Nanobody substitutions against a Neobatrachia SH2 domain-containing protein

Target sequence: MGLESKPWYGGEMERREAEWALRRINKDGCFLVRHSSAQNQSHSYTLAVLYHDHIYNIPIRTAGTLGFSLGKEGKRHEEVFPSIVHLIEHYQIEQLYLVNRQTSERESTALLYPALL

Starting nanobody: QVQLVESGGGSVQAGGSLRLSCAASGNVSILIHMGWFRQGPGKEREGVASIRLSIGFAYYTDSVKGRFTISQDNAKNTIYLQMNSLKPEDTAMYFCAGKVSGRRGRLKVSKYNYWGRGTQVTVSS

The two are predicted to dock like this:
């Protein structure tokens, strides 16, 4: 409800476009949400976050009619939000935990800087 | 309703340069991409370059990479095409176009919703 007006929502946007946008800002905790336009996607939305020179692409999944959660299907550790806006607002205050899959490093950040101002 | 007006076309010898401009007016906030297309004599209209306006990410057809540069001036709702090292095969009517969707097809004619009248570019050998 207002998702389209958010300075962090990019609508339909390719991964490479999103990464370009984040690198243009180049601040830890800068972020955006995009809708995938690729065929055969199992999810509709992705949260992209830049932290310590690494971009994390985290799927936003529907939890049936209950709402939205972050992460891969089948994760038991999930909090469900009634909208993507609620989800983002939560992580603008609370720490989002990140795992760098190349280094196995674990880090955290709040969502600090909308990337699509 | 969006209006697109091209300028900057003309005649130049091979190896020369031209800069095209396209000013957008009206409800410009609906545009996600803008781009340049061209149509040579007896040929189909083809994509040349496009740009995602919010972030400035550019796309180019292979035949112009390294020679043409698309850019934008957001304050003026204007895009440009700097055309360097022009070749006779670049001779065409060049059209500005606007796309209201972020879906794929950034260089596909069928995906663009608004069109200018075109400006002629002629490159003599």
């Amino acid at each position: 409800m207002g998702l389209e007006s958010k300075p962090w929502y990019g609508g339909e946007m390719e991964r490479r476009e999103a990464e370009w946008a984040l690198r243009r800002i180049n601040k830890d905790g800068c972020f955006l949400v995009r809708h995938s336009s690729a065929q055969n996607q199992s999810h509709s939305y992705t949260l992209a976050v830049l932290y310590h020179d690494h971009i994390y692409n985290i799927p936003i999944r529907t939890a049936g009619t209950l709402g939205f959660s972050l992460g891969k299907e089948g994760k038991r550790h999930e909090e469900v939000f009634p909208s993507i806006v609620h989800l983002i607002e939560h992580y603008q205050i609370e720490q989002l935990y990140l795992v760098n899959r190349q280094t196995s490093e674990r880090e955290s950040t709040a969502l600090l800087y909308p990337a699509l101002l | 309703q969006v209006q697109l007006v091209e300028s900057g076309g003309g005649s130049v010898q091979a190896g020369g340069s031209l800069r095209l401009s396209c000013a957008a007016s009206g409800n410009v906030s609906i545009l996600i991409h803008m781009g340049w297309f061209r149509q040579g004599p007896g040929k189909e209209r083809e994509g040349v370059a496009s740009i995602r306006l919010s972030i400035g990410f550019a796309y180019y057809t292979d035949s112009v990479k390294g020679r043409f540069t698309i850019s934008q001036d957001n304050a003026k709702n204007t895009i440009y095409l700097q055309m360097n090292s022009l070749k006779p095969e670049d001779t065409a009517m060049y059209f500005c176009a606007g796309k209201v969707s972020g879906r794929r097809g950034r260089l596909k004619v069928s995906k663009y919703n608004y069109w200018g009248r075109g400006t002629q570019v002629t490159v003599s050998s």

The site combines a target loop (G10, E12, M13, E14) with a helical face (R16, E17, W20, A21, R24). The nanobody's CDR2 reaches both, while its CDR3 meets the loop's glutamates. All structures and outcomes here come from a prediction model rather than measurement, so real binding may differ. Numbering is sequential along each chain. Substitutions are in the nanobody, and the baseline is the best design so far.

Candidate 1. Y59H + R103K. In CDR2, Y59 lies against target R16 and E17 and hydrogen-bonds to E17; in CDR3, R103 forms a salt bridge with target E12. Predicted affinity versus the baseline is lower. H59 only grazes R16, K103 touches E12 without the bridge, and nanobody S54 loses its bond to target R24. Shorter reach may explain the losses, but neither substitution is isolated.

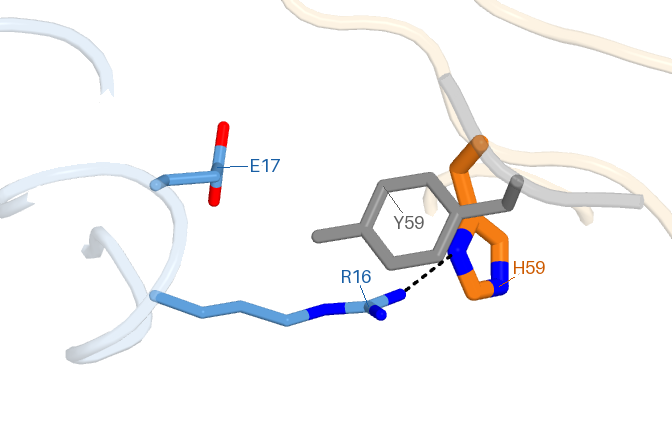
Y59H beside target R16 and E17, with the old side chain gray, the new one orange and target residues blue. Throughout, dashed lines are the polar contacts of just the one model drawn; the discussion ignores those that don't recur across predictions.

Candidate 2. H33Y. In CDR1, H33 only brushes target E17. Given H33Y, the model expects improved binding. Y33 hydrogen-bonds to E17, probably because the longer side chain brings a hydroxyl within reach of the carboxylate. H33Y enters the baseline.

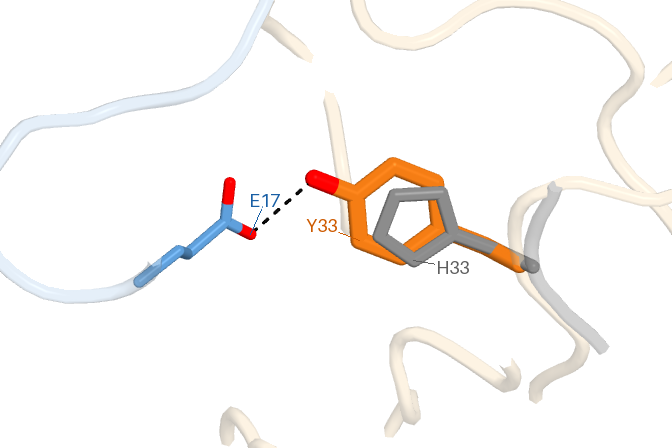
H33Y beside target E17.

Candidate 3. S54Q + F57D. In CDR2, S54 makes a backbone hydrogen bond with target R24, and F57 rests on target R16, E17 and W20. This variant is predicted to bind far less tightly than the baseline. The model cannot place it reliably. Replacing a ring with a negative charge near E17 is a plausible cause, though S54Q may contribute.

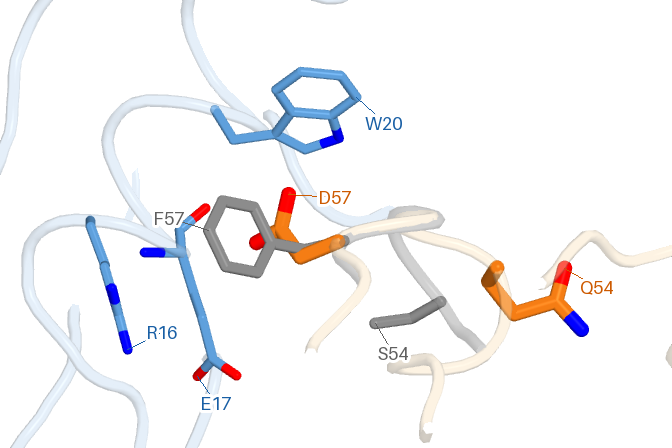
S54Q + F57D laid onto the earlier design's pose, with target R16, E17 and W20.

Candidate 4. R106N. In CDR3, R106 forms a salt bridge with target E14 but sits near the like charge of target R16. Once R106N is made, the predicted interaction is about unchanged. N106 skims E17, and nanobody R104 also loses its bridge to E14. Relief from repulsion may offset the lost attraction. The baseline stays.

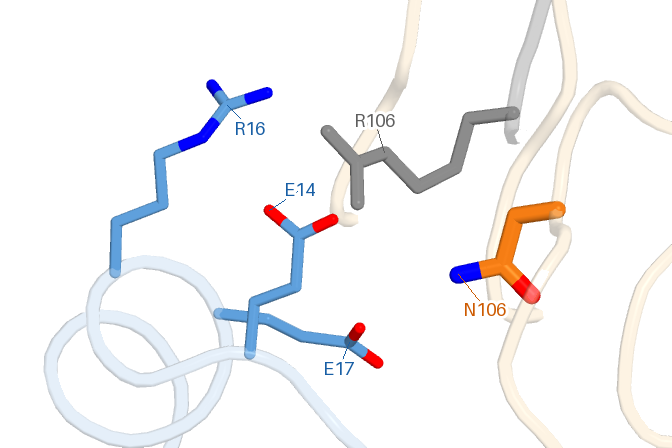
R106N beside target E14, R16 and E17.

Candidate 5. R106Y. The same arginine, paired with target E14 and close to R16, becomes tyrosine. Predicted affinity for this variant is higher than the baseline's. Y106 lies against E14 and hydrogen-bonds to it. Like asparagine, tyrosine removes the charge near R16, but it also keeps hold of E14, which likely makes the difference. R106Y is carried forward.

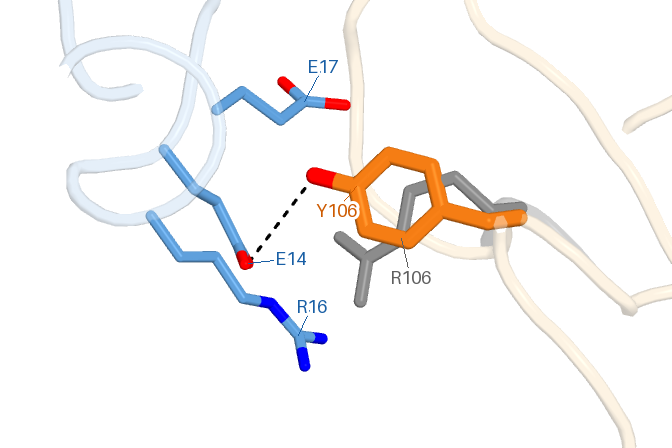
R106Y beside target E14, R16 and E17.

Candidate 6. R103Y. R103 presses against target E12 and pairs with its charge. With R103Y, the model expects diminished binding. Y103 keeps the contact and makes a backbone hydrogen bond with E12, which apparently does not repay the lost salt bridge.

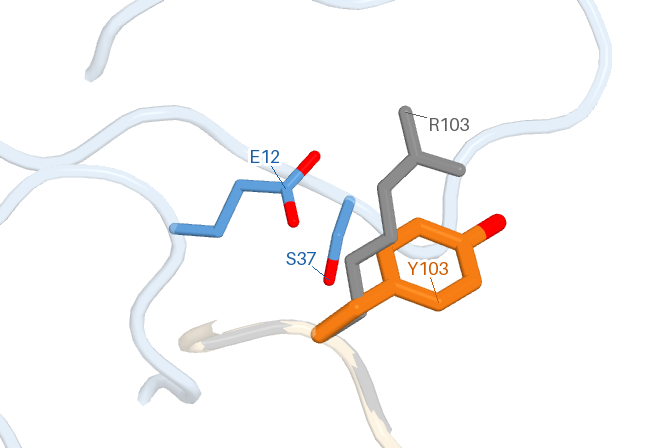
R103Y beside target E12 and S37.

Candidate 7. R104L + Y106H. Both CDR3 residues lie against target E14, R104 with a salt bridge and Y106 with a hydrogen bond. The variant is predicted to bind far less tightly than the baseline. L104 shifts to target E12, and both it and nanobody G102 gain backbone bonds there, while H106 barely reaches E12 and E17. In CDR2, R52 and I55 each lose a hydrogen bond. Releasing E14 from both positions probably outweighs the gains.

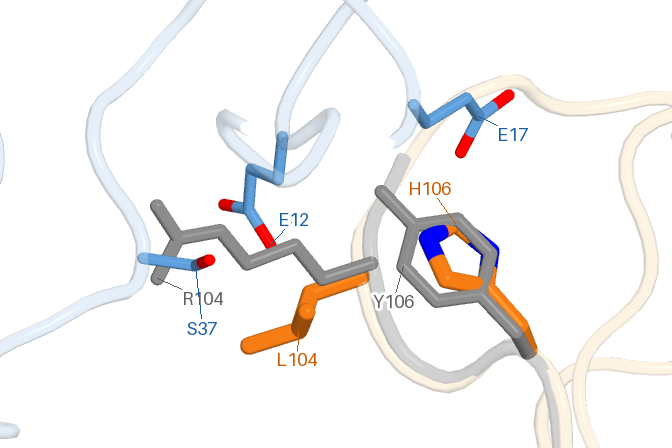
R104L + Y106H with target E12, E17 and S37, the old binder laid onto the new pose.

Candidate 8. R103K + R104V. These arginines form salt bridges with target E12 and E14, respectively. With both substitutions made, the modelled interaction is weakened. K103 touches E12 without bridging, and V104 hardly meets E14. Losing two charge pairs likely accounts for this, in unknown shares.

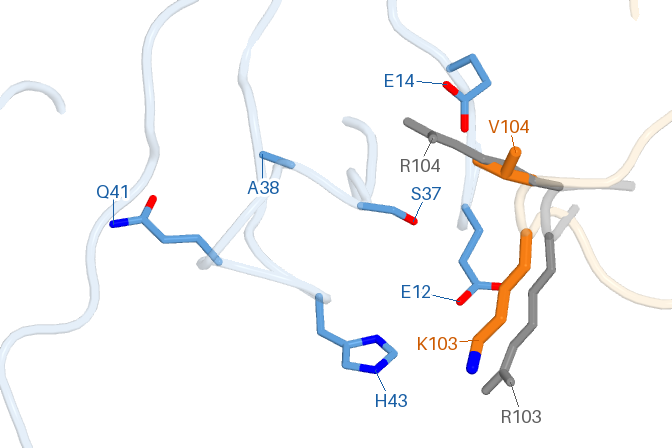
R103K + R104V beside target E12, E14 and S37.

Candidate 9. F57Q. The F57 ring lies across target R16, E17 and W20. Predicted affinity versus the baseline is far lower, and no dependable binding mode emerges. Even an uncharged replacement is costly on its own, suggesting that this patch needs a broad, nonpolar surface against the tryptophan and its neighbours' carbon chains.

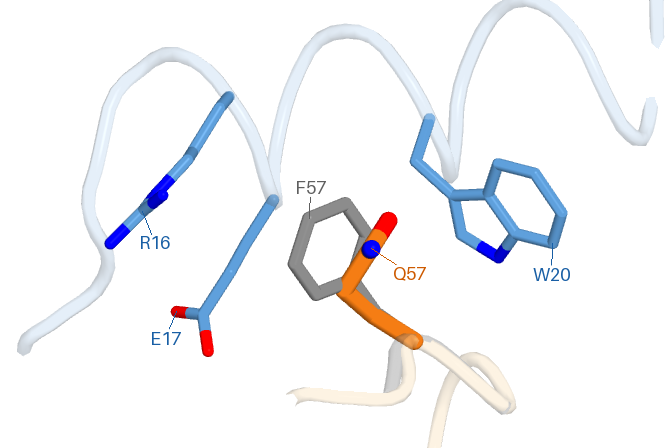
F57Q laid onto the earlier design's pose, with target R16, E17 and W20.

Candidate 10. F57L + Y59W. Both rings contact target R16 and E17; F57 also meets W20, and Y59 hydrogen-bonds to E17. Given this pair, the model expects greatly diminished binding and leaves the placement uncertain. Leucine lacks the flat ring, and tryptophan adds bulk while removing the hydroxyl. Either could be responsible.

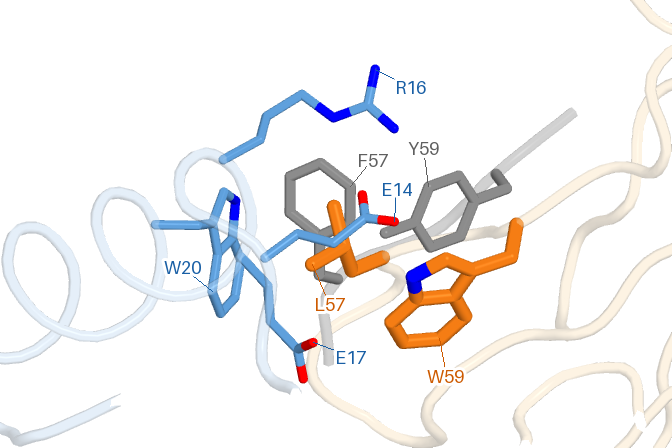
F57L + Y59W beside target E14, R16, E17 and W20.

Candidate 11. R52S. In CDR2, R52 hydrogen-bonds to the backbone of target G10 and E12, touches M13 and forms a salt bridge with E17. The serine variant is predicted to bind far less tightly than the baseline, with no trustworthy pose. Serine is probably too short to link loop and helix, and it has no charge for E17.

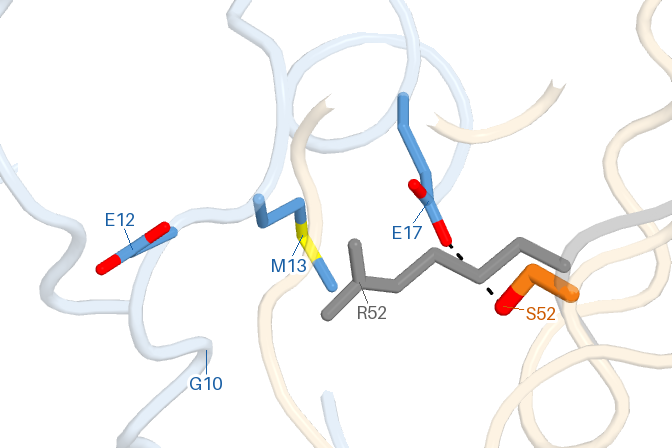
R52S beside target G10, E12, M13 and E17.

Candidate 12. R52I. Isoleucine replaces the same arginine, which joins target G10, E12 and M13 to E17. Once R52I is made, the predicted interaction is severely undermined, and the model settles on no reliable arrangement. Nonpolar bulk serves no better than serine, pointing to arginine's reach, charge and hydrogen-bond donors as the likely requirements.

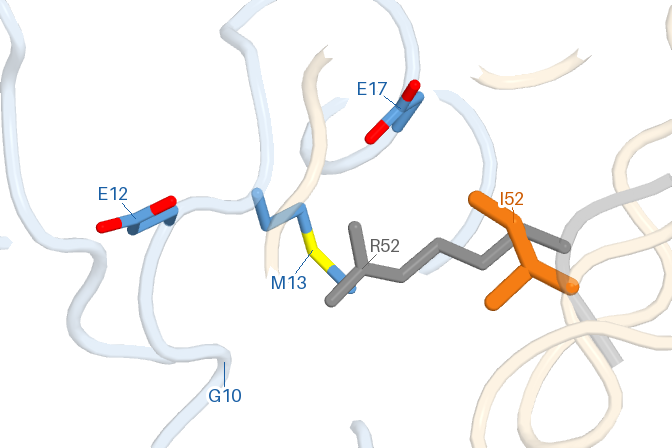
R52I beside target G10, E12, M13 and E17.

Candidate 13. S54T + G102K. S54 has a backbone bond with target R24, and G102 in CDR3 scarcely contacts target E12. Predicted affinity versus the baseline is higher. K102 hydrogen-bonds to the backbone of target E4 and Y9, lies along G10 and G11, and pairs backbone to backbone with E12. T54 only brushes R24 and L117. Nanobody Y33 and R52 close in on E17, while R52 gives up E12 and M13. Lysine's long reach to exposed backbone plausibly drives the gain, although it is not tested alone. Both substitutions enter the baseline.

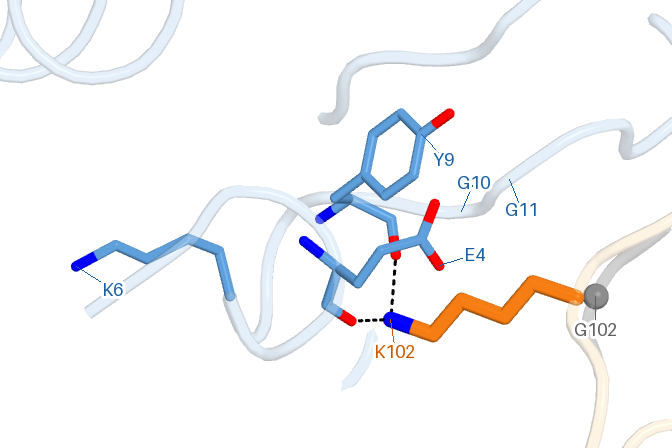
G102K with target E4, K6, Y9, G10 and G11, the old binder laid onto the new pose.

Candidate 14. R52L + I55L. R52 now holds target G10 and E17. I55, also in CDR2, nestles against target E17, A21, R24 and L116 and has a backbone bond with W20. For this pair, the model expects much weaker binding and finds no convincing placement. The earlier R52 variants suggest that losing arginine is enough, so the effect of I55L remains unknown.

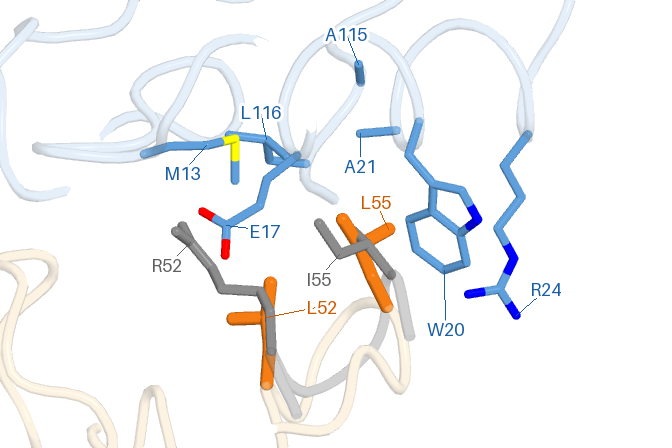
R52L + I55L beside target E17, W20, A21, R24 and L116.

Candidate 15. A58P. In CDR2, A58 makes no lasting target contact. The variant is predicted to bind about as tightly as the baseline. P58 also stays clear of the target, which may explain the tolerance, though nanobody R52 loses its packing against target G10. A58P is not kept.

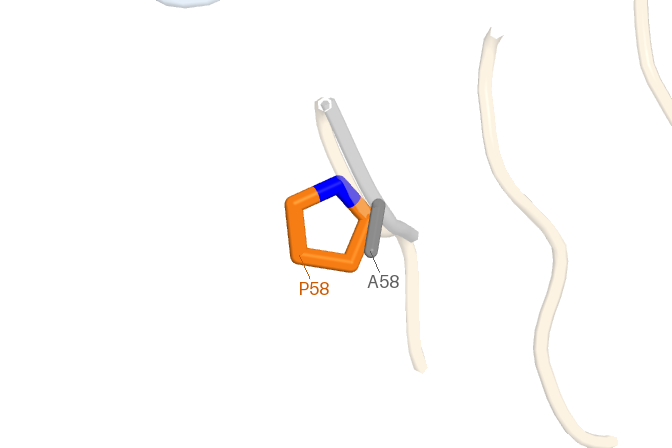
A58P, with no target residue close enough to be drawn.

The best design overall is candidate 13, carrying H33Y + S54T + G102K + R106Y. It is predicted to bind far better than the start, with a confidently modelled interface.

Final nanobody: QVQLVESGGGSVQAGGSLRLSCAASGNVSILIYMGWFRQGPGKEREGVASIRLTIGFAYYTDSVKGRFTISQDNAKNTIYLQMNSLKPEDTAMYFCAGKVSKRRGYLKVSKYNYWGRGTQVTVSS

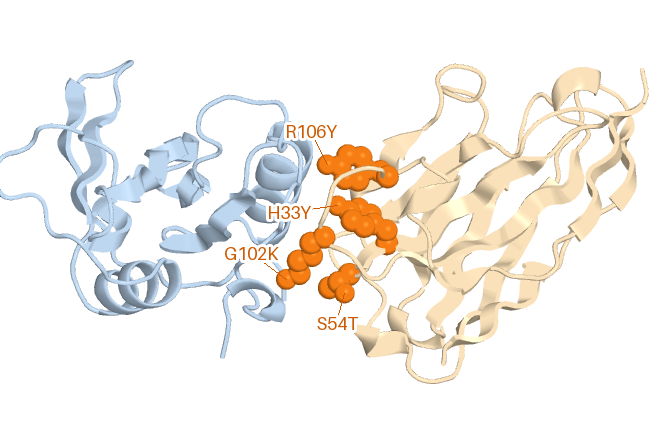
The final complex, with the target pale blue, the nanobody pale orange and side chains that differ from the start as orange spheres.

Against the target helix, the predictions favor a CDR2 with arginine at 52 to link target E17 to the G10 backbone, and phenylalanine at 57 to cover R16, E17 and W20. Nanobody tyrosines at 33 and 59 add hydrogen bonds to E17, and I55 supplies nonpolar contact near target A21 and L116.

Against the acidic loop, they favor long, hydrogen-bonding side chains in CDR3: lysine at 102 (tested only alongside T54), arginines at 103 and 104, and a neutral tyrosine at 106, near target R16. In the final model, R104 bridges to target E14, R103 touches E12 without a salt bridge, and Y106 lies against E14 while bonding to the E12 backbone. The predictions argue against small or nonpolar residues at 52, polar replacements for the ring at 57, and giving up the E14 contacts at 104 and 106 together.